User: The target is a bacterial HMA domain-containing protein: MEQSKIVLLEVGGMSCGGCSANVKRILDSRPGVEYSSVDLSGGRAEVGYRPAETGPEALAAALARAGYAASVPPGGGAV

The starting binder is a nanobody, numbered sequentially: QVQLQESGGGLVQPGGSLRLSCAASGTILSYRPLGWYRQAPGKERELVASISMFGKTNYAESVEGRFTISRDNVKNTLYLQMNSLKPEDTAMYYCRDFYHNSWGQGTQVTVSS

Co-folded model of the target and the binder:
């Protein structure tokens, strides 16, 4: 079966519900992303993705390009 | 060892409803990212609904408004309430625990007049 994985990203620059909705839209539009869930208060995003098509670094880069500081936490962000 | 077992599938007429259950053993489902997938003949398996570790639900566009994912922490069971079923919903449905990358065996849902 498909080997989907989950990553937990640290995301900065989210100050309101509109920002978290924008982050979700950016992540959900990426190739290989099955879903995303954004925790506004904690500054985190959970992303379910297919590793053959994308990865944590690519996802963080997409957010950074949109103006949201994003990083993969130490330990690889694995859930 | 984590084990997931789906149930609740069956044959139903268009417009009908079914509730799928996914009972877990070897893990506790609370605060875990969980999901329901489906696979129709000749199609790729697709994510239908999920609950994130933050408790937020997500749905595929094709089922939004008709399906509801939920979790009963006392029974350690994941549910998918499927209303207003259409022939296009016919598929094998699987539950998944993303944290352990565990899958159930699947339960068949058939929507036919």
């Amino acid at each position: 079966m498909e080997q989907s994985k989950i990553v937990l990203l640290e995301v900065g620059g989210m100050s309101c519900g509109g920002c978290s909705a924008n982050v979700k839209r950016i992540l959900d539009s990426r190739p290989g992303v099955e879903y995303s869930s954004v925790d506004l208060s904690g500054g985190r995003a959970e992303v379910g993705y297919r590793p053959a098509e994308t990865g944590p670094e690519a996802l963080a880069a997409a957010l950074a390009r949109a103006g949201y500081a994003a990083s993969v936490p130490p330990g690889g962000g694995a859930v | 060892q984590v084990q997931l077992q789906e149930s609740g599938g069956g044959l139903v007429q268009p417009g009908g409803s079914l509730r799928l259950s996914c009972a877990a053993s070897g893990t506790i489902l609370s605060y875990r990212p969980l999901g329901w997938y489906r696979q129709a003949p000749g199609k790729e398996r697709e994510l239908v609904a999920s609950i994130s570790m933050f408790g937020k639900t997500n749905y595929a566009e094709s089922v939004e408004g008709r399906f509801t994912i939920s979790r009963d922490n006392v029974k350690n069971t994941l549910y998918l309430q499927m209303n207003s079923l259409k022939p296009e919903d016919t598929a094998m449905y699987y539950c998944r625990d993303f944290y352990h990358n565990s899958w159930g065996q699947g339960t068949q849902v058939t929507v036919s007049s």

Expert: All structures and binding outcomes here come from computational prediction, and none is measured in an experiment.

User: Does K56T, in the binder's CDR2, sacrifice binding strength?

Expert: Yes, predicted strength drops. Neither the starting design nor this candidate docks convincingly, so contacts cannot explain why. The start remains the reference.

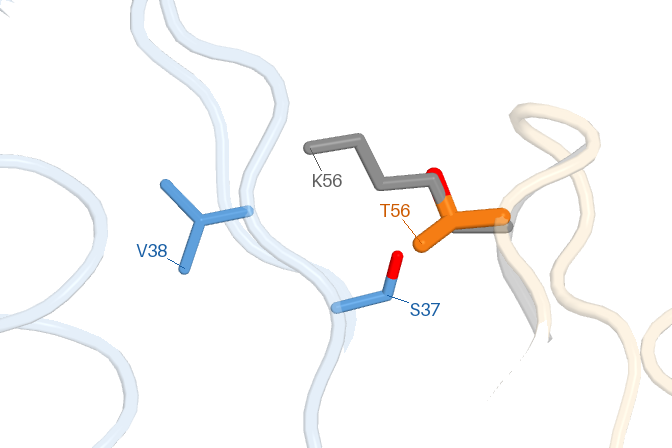
K56T near target Ser37 and Val38, with the old side chain gray, the new one orange and target residues blue. Dashes in these pictures mark polar contacts in a single prediction; the text goes by what most predictions agree on, which may be fewer bonds.

User: Does the binder bind better with S52L, also in CDR2?

Expert: No, it is predicted to bind worse. A small hydroxyl gives way to a larger hydrophobic group, and the binding position stays uncertain.

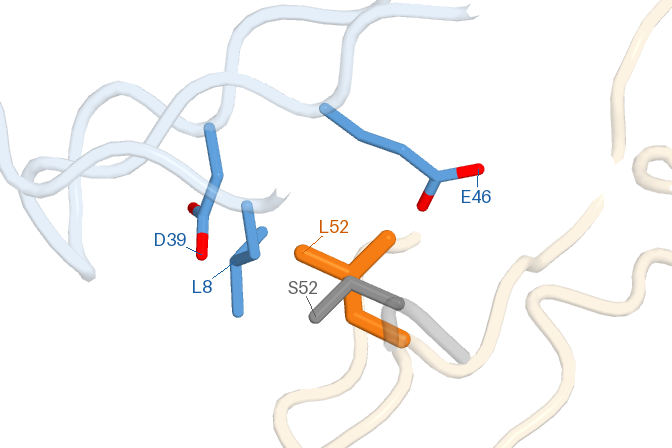
S52L near target Leu8, Asp39 and Glu46, with the old binder overlaid on the new pose.

User: What does F54W in CDR2 do to affinity?

Expert: It lowers predicted affinity. The ring system grows, but there is still no reliable complex to interpret.

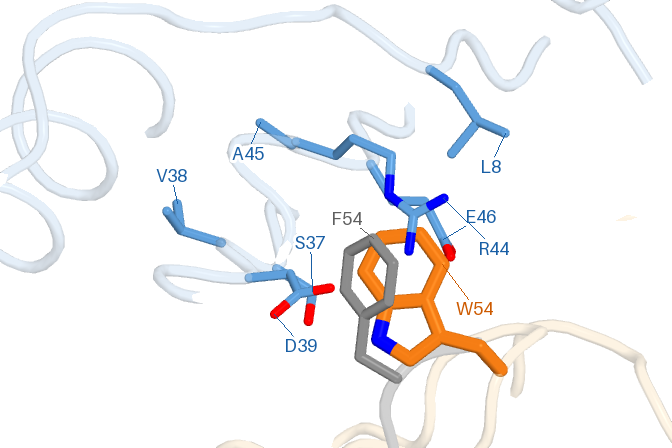
F54W with target Leu8, Ser37 to Asp39 and Arg44 to Glu46.

User: Tell me whether P33K, in CDR1, gains or loses affinity.

Expert: It loses predicted affinity. Swapping rigid proline for long, positive lysine leaves the docking unresolved.

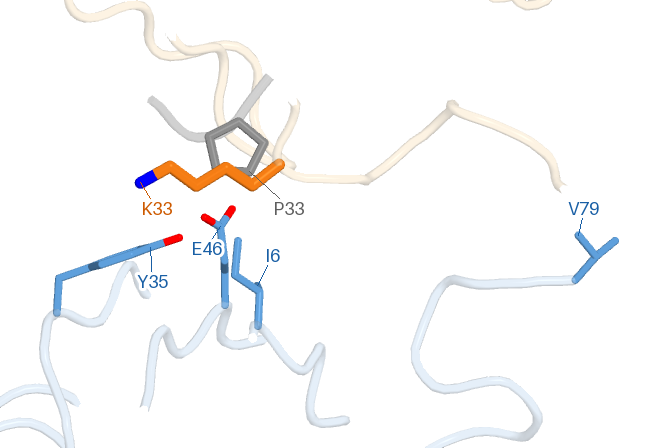
P33K with target Ile6, Tyr35, Glu46 and Val79.

User: Would S52T outcompete the reference?

Expert: No, it is expected to lose. Threonine keeps the hydroxyl and adds a methyl, again without a dependable pose. The start is still the reference.

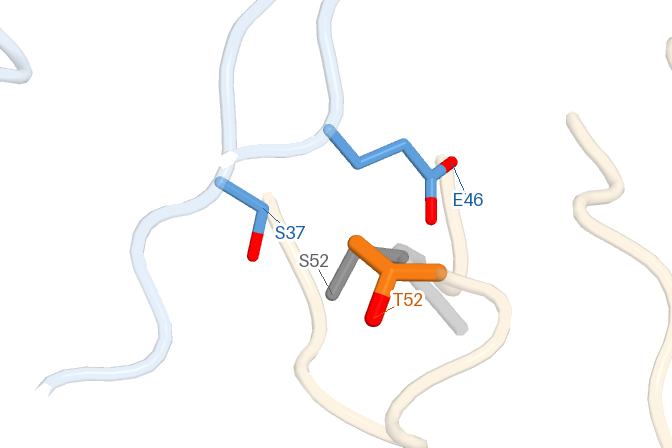
S52T with target Ser37 and Glu46.

User: How would you describe the impact of S50N, in CDR2?

Expert: Strongly positive, by prediction. The binder now settles into a definite pose, with Asn50 against Tyr35 on a target strand. The amide may fill space beside that ring that serine cannot reach. This candidate becomes the reference.

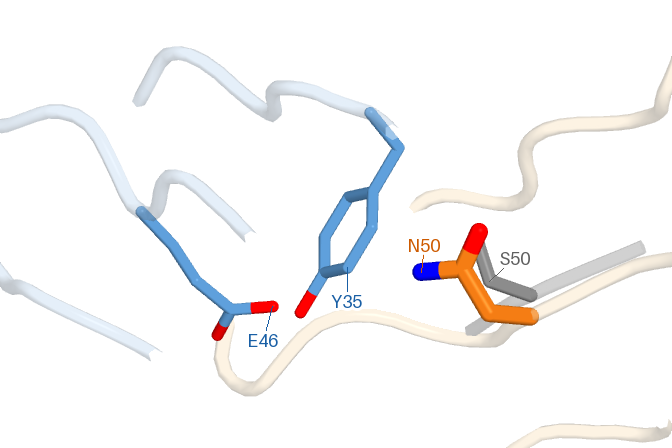
S50N with target Tyr35 and Glu46.

User: Does combining F54S with Y99F, in CDR3, sacrifice binding strength?

Expert: Yes, predicted strength falls sharply, and the pose becomes uncertain. In the reference, binder Phe54 lies across target Leu8, Ser37 to Asp39 and Arg44 to Glu46, while binder Tyr99 rests on target Val79. Losing the broad Phe54 contact is a plausible cause, but the two mutations are not separated.

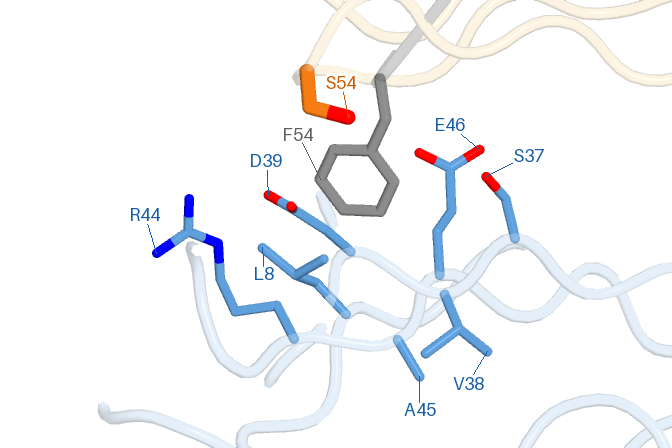
F54S with target Leu8, Ser37 to Asp39 and Arg44 to Glu46.

User: Does it bind better with G55D and N58D in CDR2, plus R96H and Y99R in CDR3?

Expert: Yes, predicted binding is better. Binder Asn58 hydrogen-bonds to Lys24 on a target helix and touches target Tyr35. Asp58 instead forms a salt bridge with Lys24, though it sits near the target's likewise negative Asp28. Binder His96 only grazes target Ser4, losing arginine's hydrogen bonds, while Arg99 keeps the contact with target Val79. Position 55 has no lasting contact either way.

Elsewhere, binder Pro33 meets target Glu46 and binder Asn101 bonds to the target's Ser4 backbone, while binder Tyr37, Leu47 and Phe54 each lose a contact. The salt bridge may help, but no mutation can be credited alone. All four carry forward.

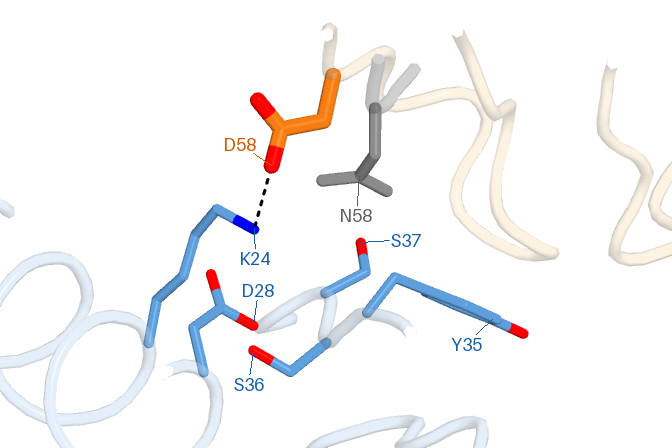
N58D with target Lys24, Asp28 and Tyr35 to Ser37.

User: What do L29I and R32T, in CDR1, do to affinity?

Expert: They raise predicted affinity. Neither position consistently touches the target, before or after. Binder Leu47 regains contact with target Tyr35, and binder Asn101 bonds to target Gln3, so the effect may be indirect, through loop shape. Both join the reference.

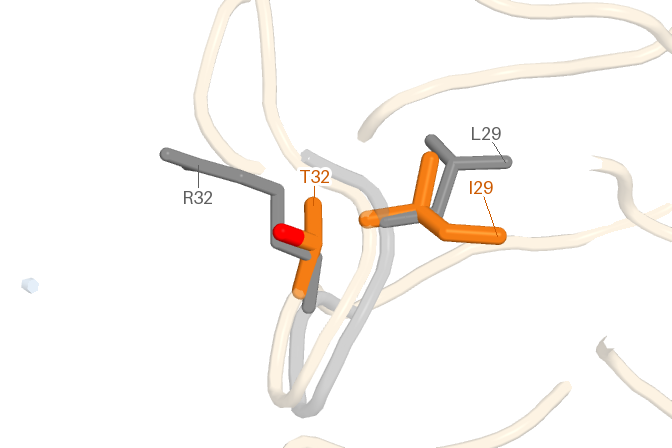
L29I and R32T, with no target residue close enough to draw.

User: Tell me whether P33G gains or loses affinity.

Expert: It gains predicted affinity. Proline presses against target Ile6 and Glu46, whereas glycine only brushes those and Tyr35. Binder His96 and the Phe98 backbone gain hydrogen bonds to target Ser4. Binder Lys56 trades its hydrogen bond to target Val38 for packing, and the contacts just gained by Leu47 and Asn101 disappear. Glycine's small size or flexibility may let neighboring residues seat better. This is the new reference.

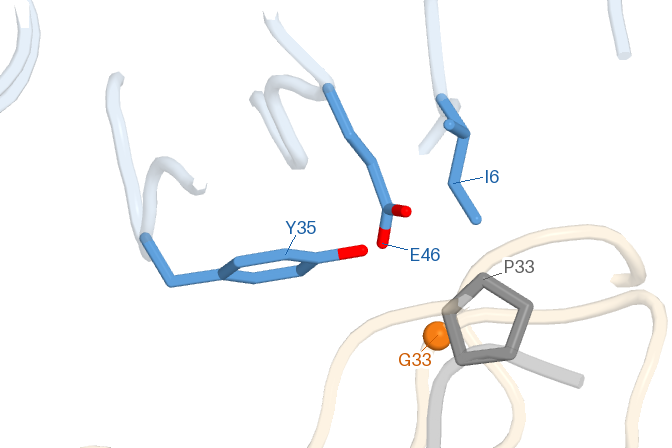
P33G with target Ile6, Tyr35 and Glu46.

User: Would N50I with R99T outcompete the reference?

Expert: No, it is expected to lose by a wide margin. Binder Ile50 still lies against target Tyr35. Binder Arg99 both packs against target Val79 and hydrogen-bonds to its backbone, whereas the shorter threonine scarcely reaches Val79 or Ile6. That loss may matter, though Ile50 could share the blame.

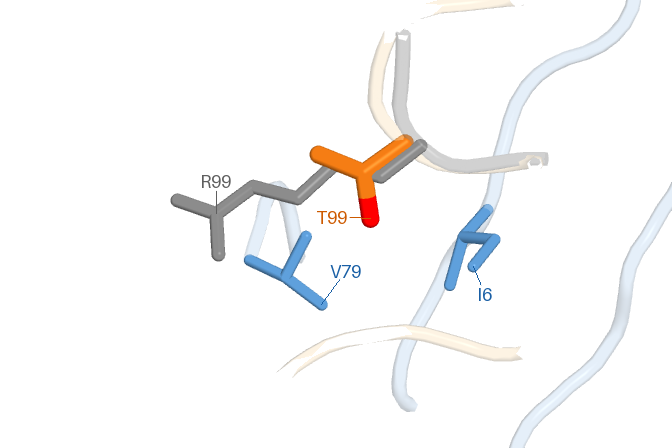
R99T with target Ile6 and Val79.

User: How would you describe the impact of G33M?

Expert: Strongly negative, by prediction, and the pose is no longer reliable. Methionine may crowd the space that glycine leaves beside target Ile6, Tyr35 and Glu46. The reference keeps Gly33.

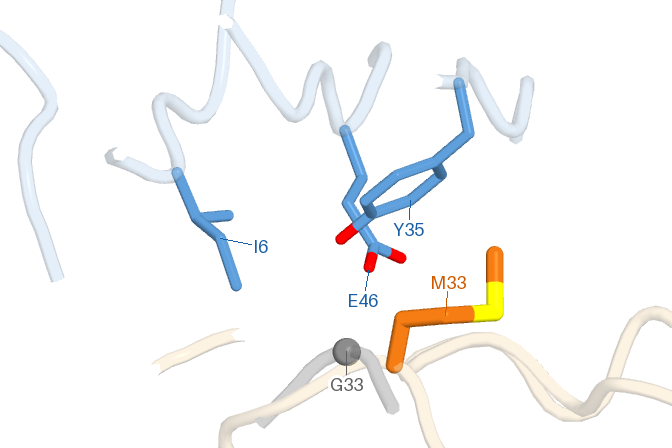
G33M with target Ile6, Tyr35 and Glu46.

User: Does R99M sacrifice binding strength?

Expert: Yes, predicted strength declines. Methionine packs against target Val79 and Ile6 but cannot make arginine's hydrogen bond to the Val79 backbone. Hydrophobic contact apparently does not make up for it, and Arg99 stays.

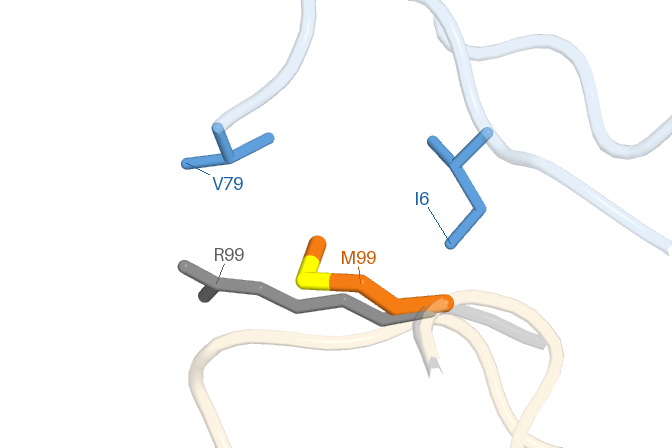
R99M with target Ile6 and Val79.

User: Does it bind better with G33Q, N50S, M53L and R99Y together?

Expert: No, it is predicted to bind far worse, with no trustworthy pose. The candidate adds bulk at 33, restores the starting residues at 50 and 99, and replaces CDR2's Met53, which contacts target Leu8, Glu46 and Val79 and bonds to Glu46 through its own backbone. The individual effects cannot be disentangled.

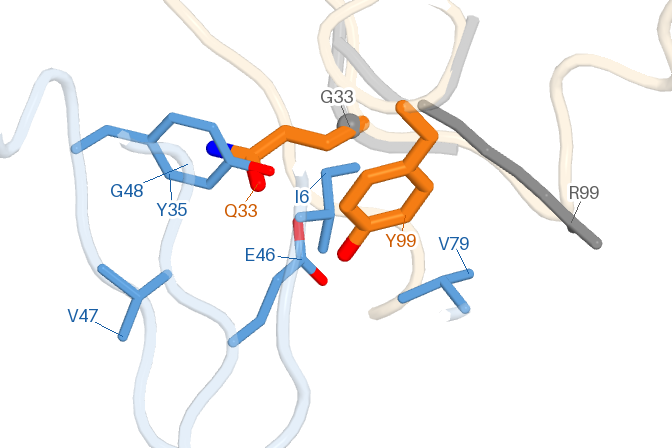
R99Y and G33Q, overlaid on the reference pose, with target Ile6, Tyr35, Glu46 to Gly48 and Val79.

User: What do F54Y and F98L do to affinity?

Expert: They greatly lower predicted affinity and leave the docking uncertain. Binder Phe54 covers target Ser37 to Asp39, Arg44 and Glu46, while CDR3's Phe98 lies against target Ile6, Glu34 and Tyr35. An added hydroxyl at 54 might not fit, or leucine at 98 might cover too little. Both phenylalanines stay.

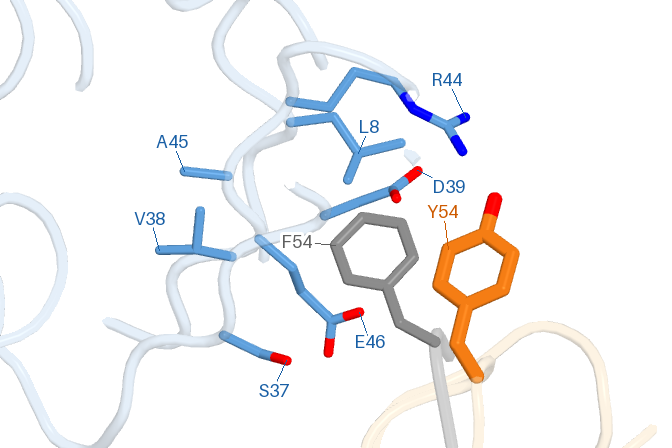
F54Y, overlaid on the reference pose, with target Leu8, Ser37 to Asp39 and Arg44 to Glu46.

User: Tell me whether R99Y alone gains or loses affinity.

Expert: It loses a great deal of predicted affinity. Tyrosine only skims target Ile6 and Val79, and the bond to the Val79 backbone is gone. New contacts from binder Met53 to target Ile6 and binder Asn101 to target Gln3 do not compensate. Although earlier designs carry Tyr99, this reference seems to need arginine's flexible reach and hydrogen bonding.

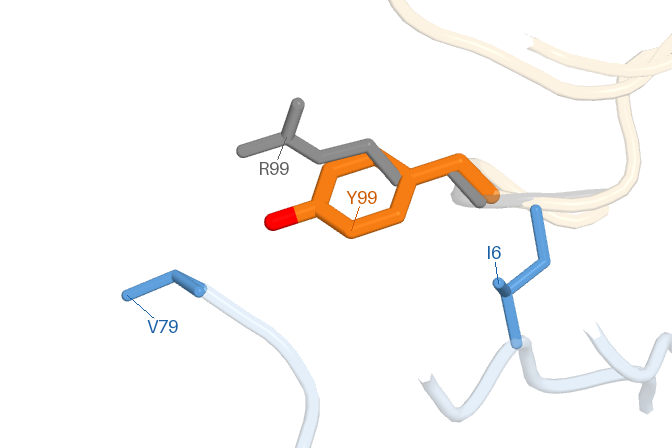
R99Y with target Ile6 and Val79.

User: Would N101S, in CDR3, outcompete the reference?

Expert: Yes, it is expected to win. Like asparagine, serine touches target Gln3 and bonds to the Ser4 backbone, but it packs against Ser4 in place of a second hydrogen bond. The smaller residue may fit more snugly, though the contacts do not clearly explain the gain. N101S is kept.

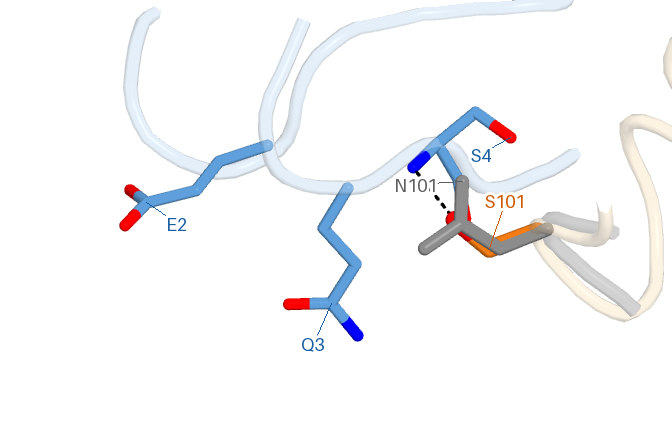
N101S with target Glu2, Gln3 and Ser4.

User: Which design is best overall, and what does this target want?

Expert: The N101S candidate is best, with a confidently modelled interface and far better predicted binding than the start. It also carries L29I, R32T, P33G, S50N, G55D, N58D, R96H and Y99R.

Its sequence is: QVQLQESGGGLVQPGGSLRLSCAASGTIISYTGLGWYRQAPGKERELVANISMFDKTDYAESVEGRFTISRDNVKNTLYLQMNSLKPEDTAMYYCHDFRHSSWGQGTQVTVSS

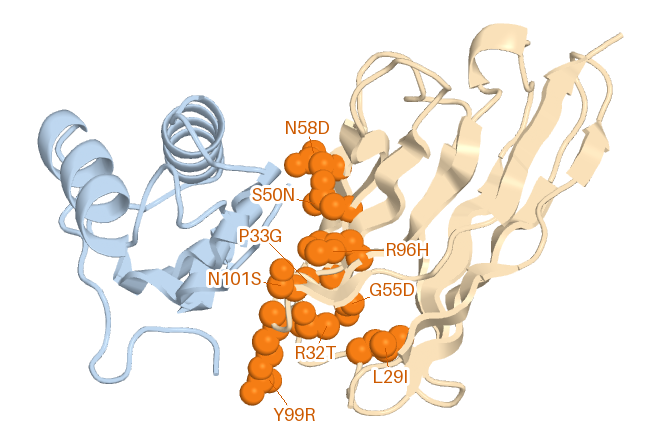
The final complex, with the target pale blue, the binder pale orange and side chains that differ from the start as orange spheres.

The predictions favor covering the target's strands with binder Phe54 and Phe98, alongside Met53 at target Leu8 and Glu46, although these residues' separate contributions remain uncertain. Asn50 against target Tyr35 gives the clearest single gain, and binder Ser52 hydrogen-bonds to target Ser37.

Around that patch, they favor polar partners: binder Arg99 for the target's Val79 backbone, His96 and a small Ser101 for target Ser4, and, more tentatively, Asp58 for target Lys24. The binder's framework also takes part, with Tyr37 bonding to target Glu34 and joining Trp103 against target Met1.

The predictions argue against bulk at binder position 33, where glycine does best, against trading Arg99 for methionine or tyrosine, and, less conclusively, against altering Phe54 or Phe98.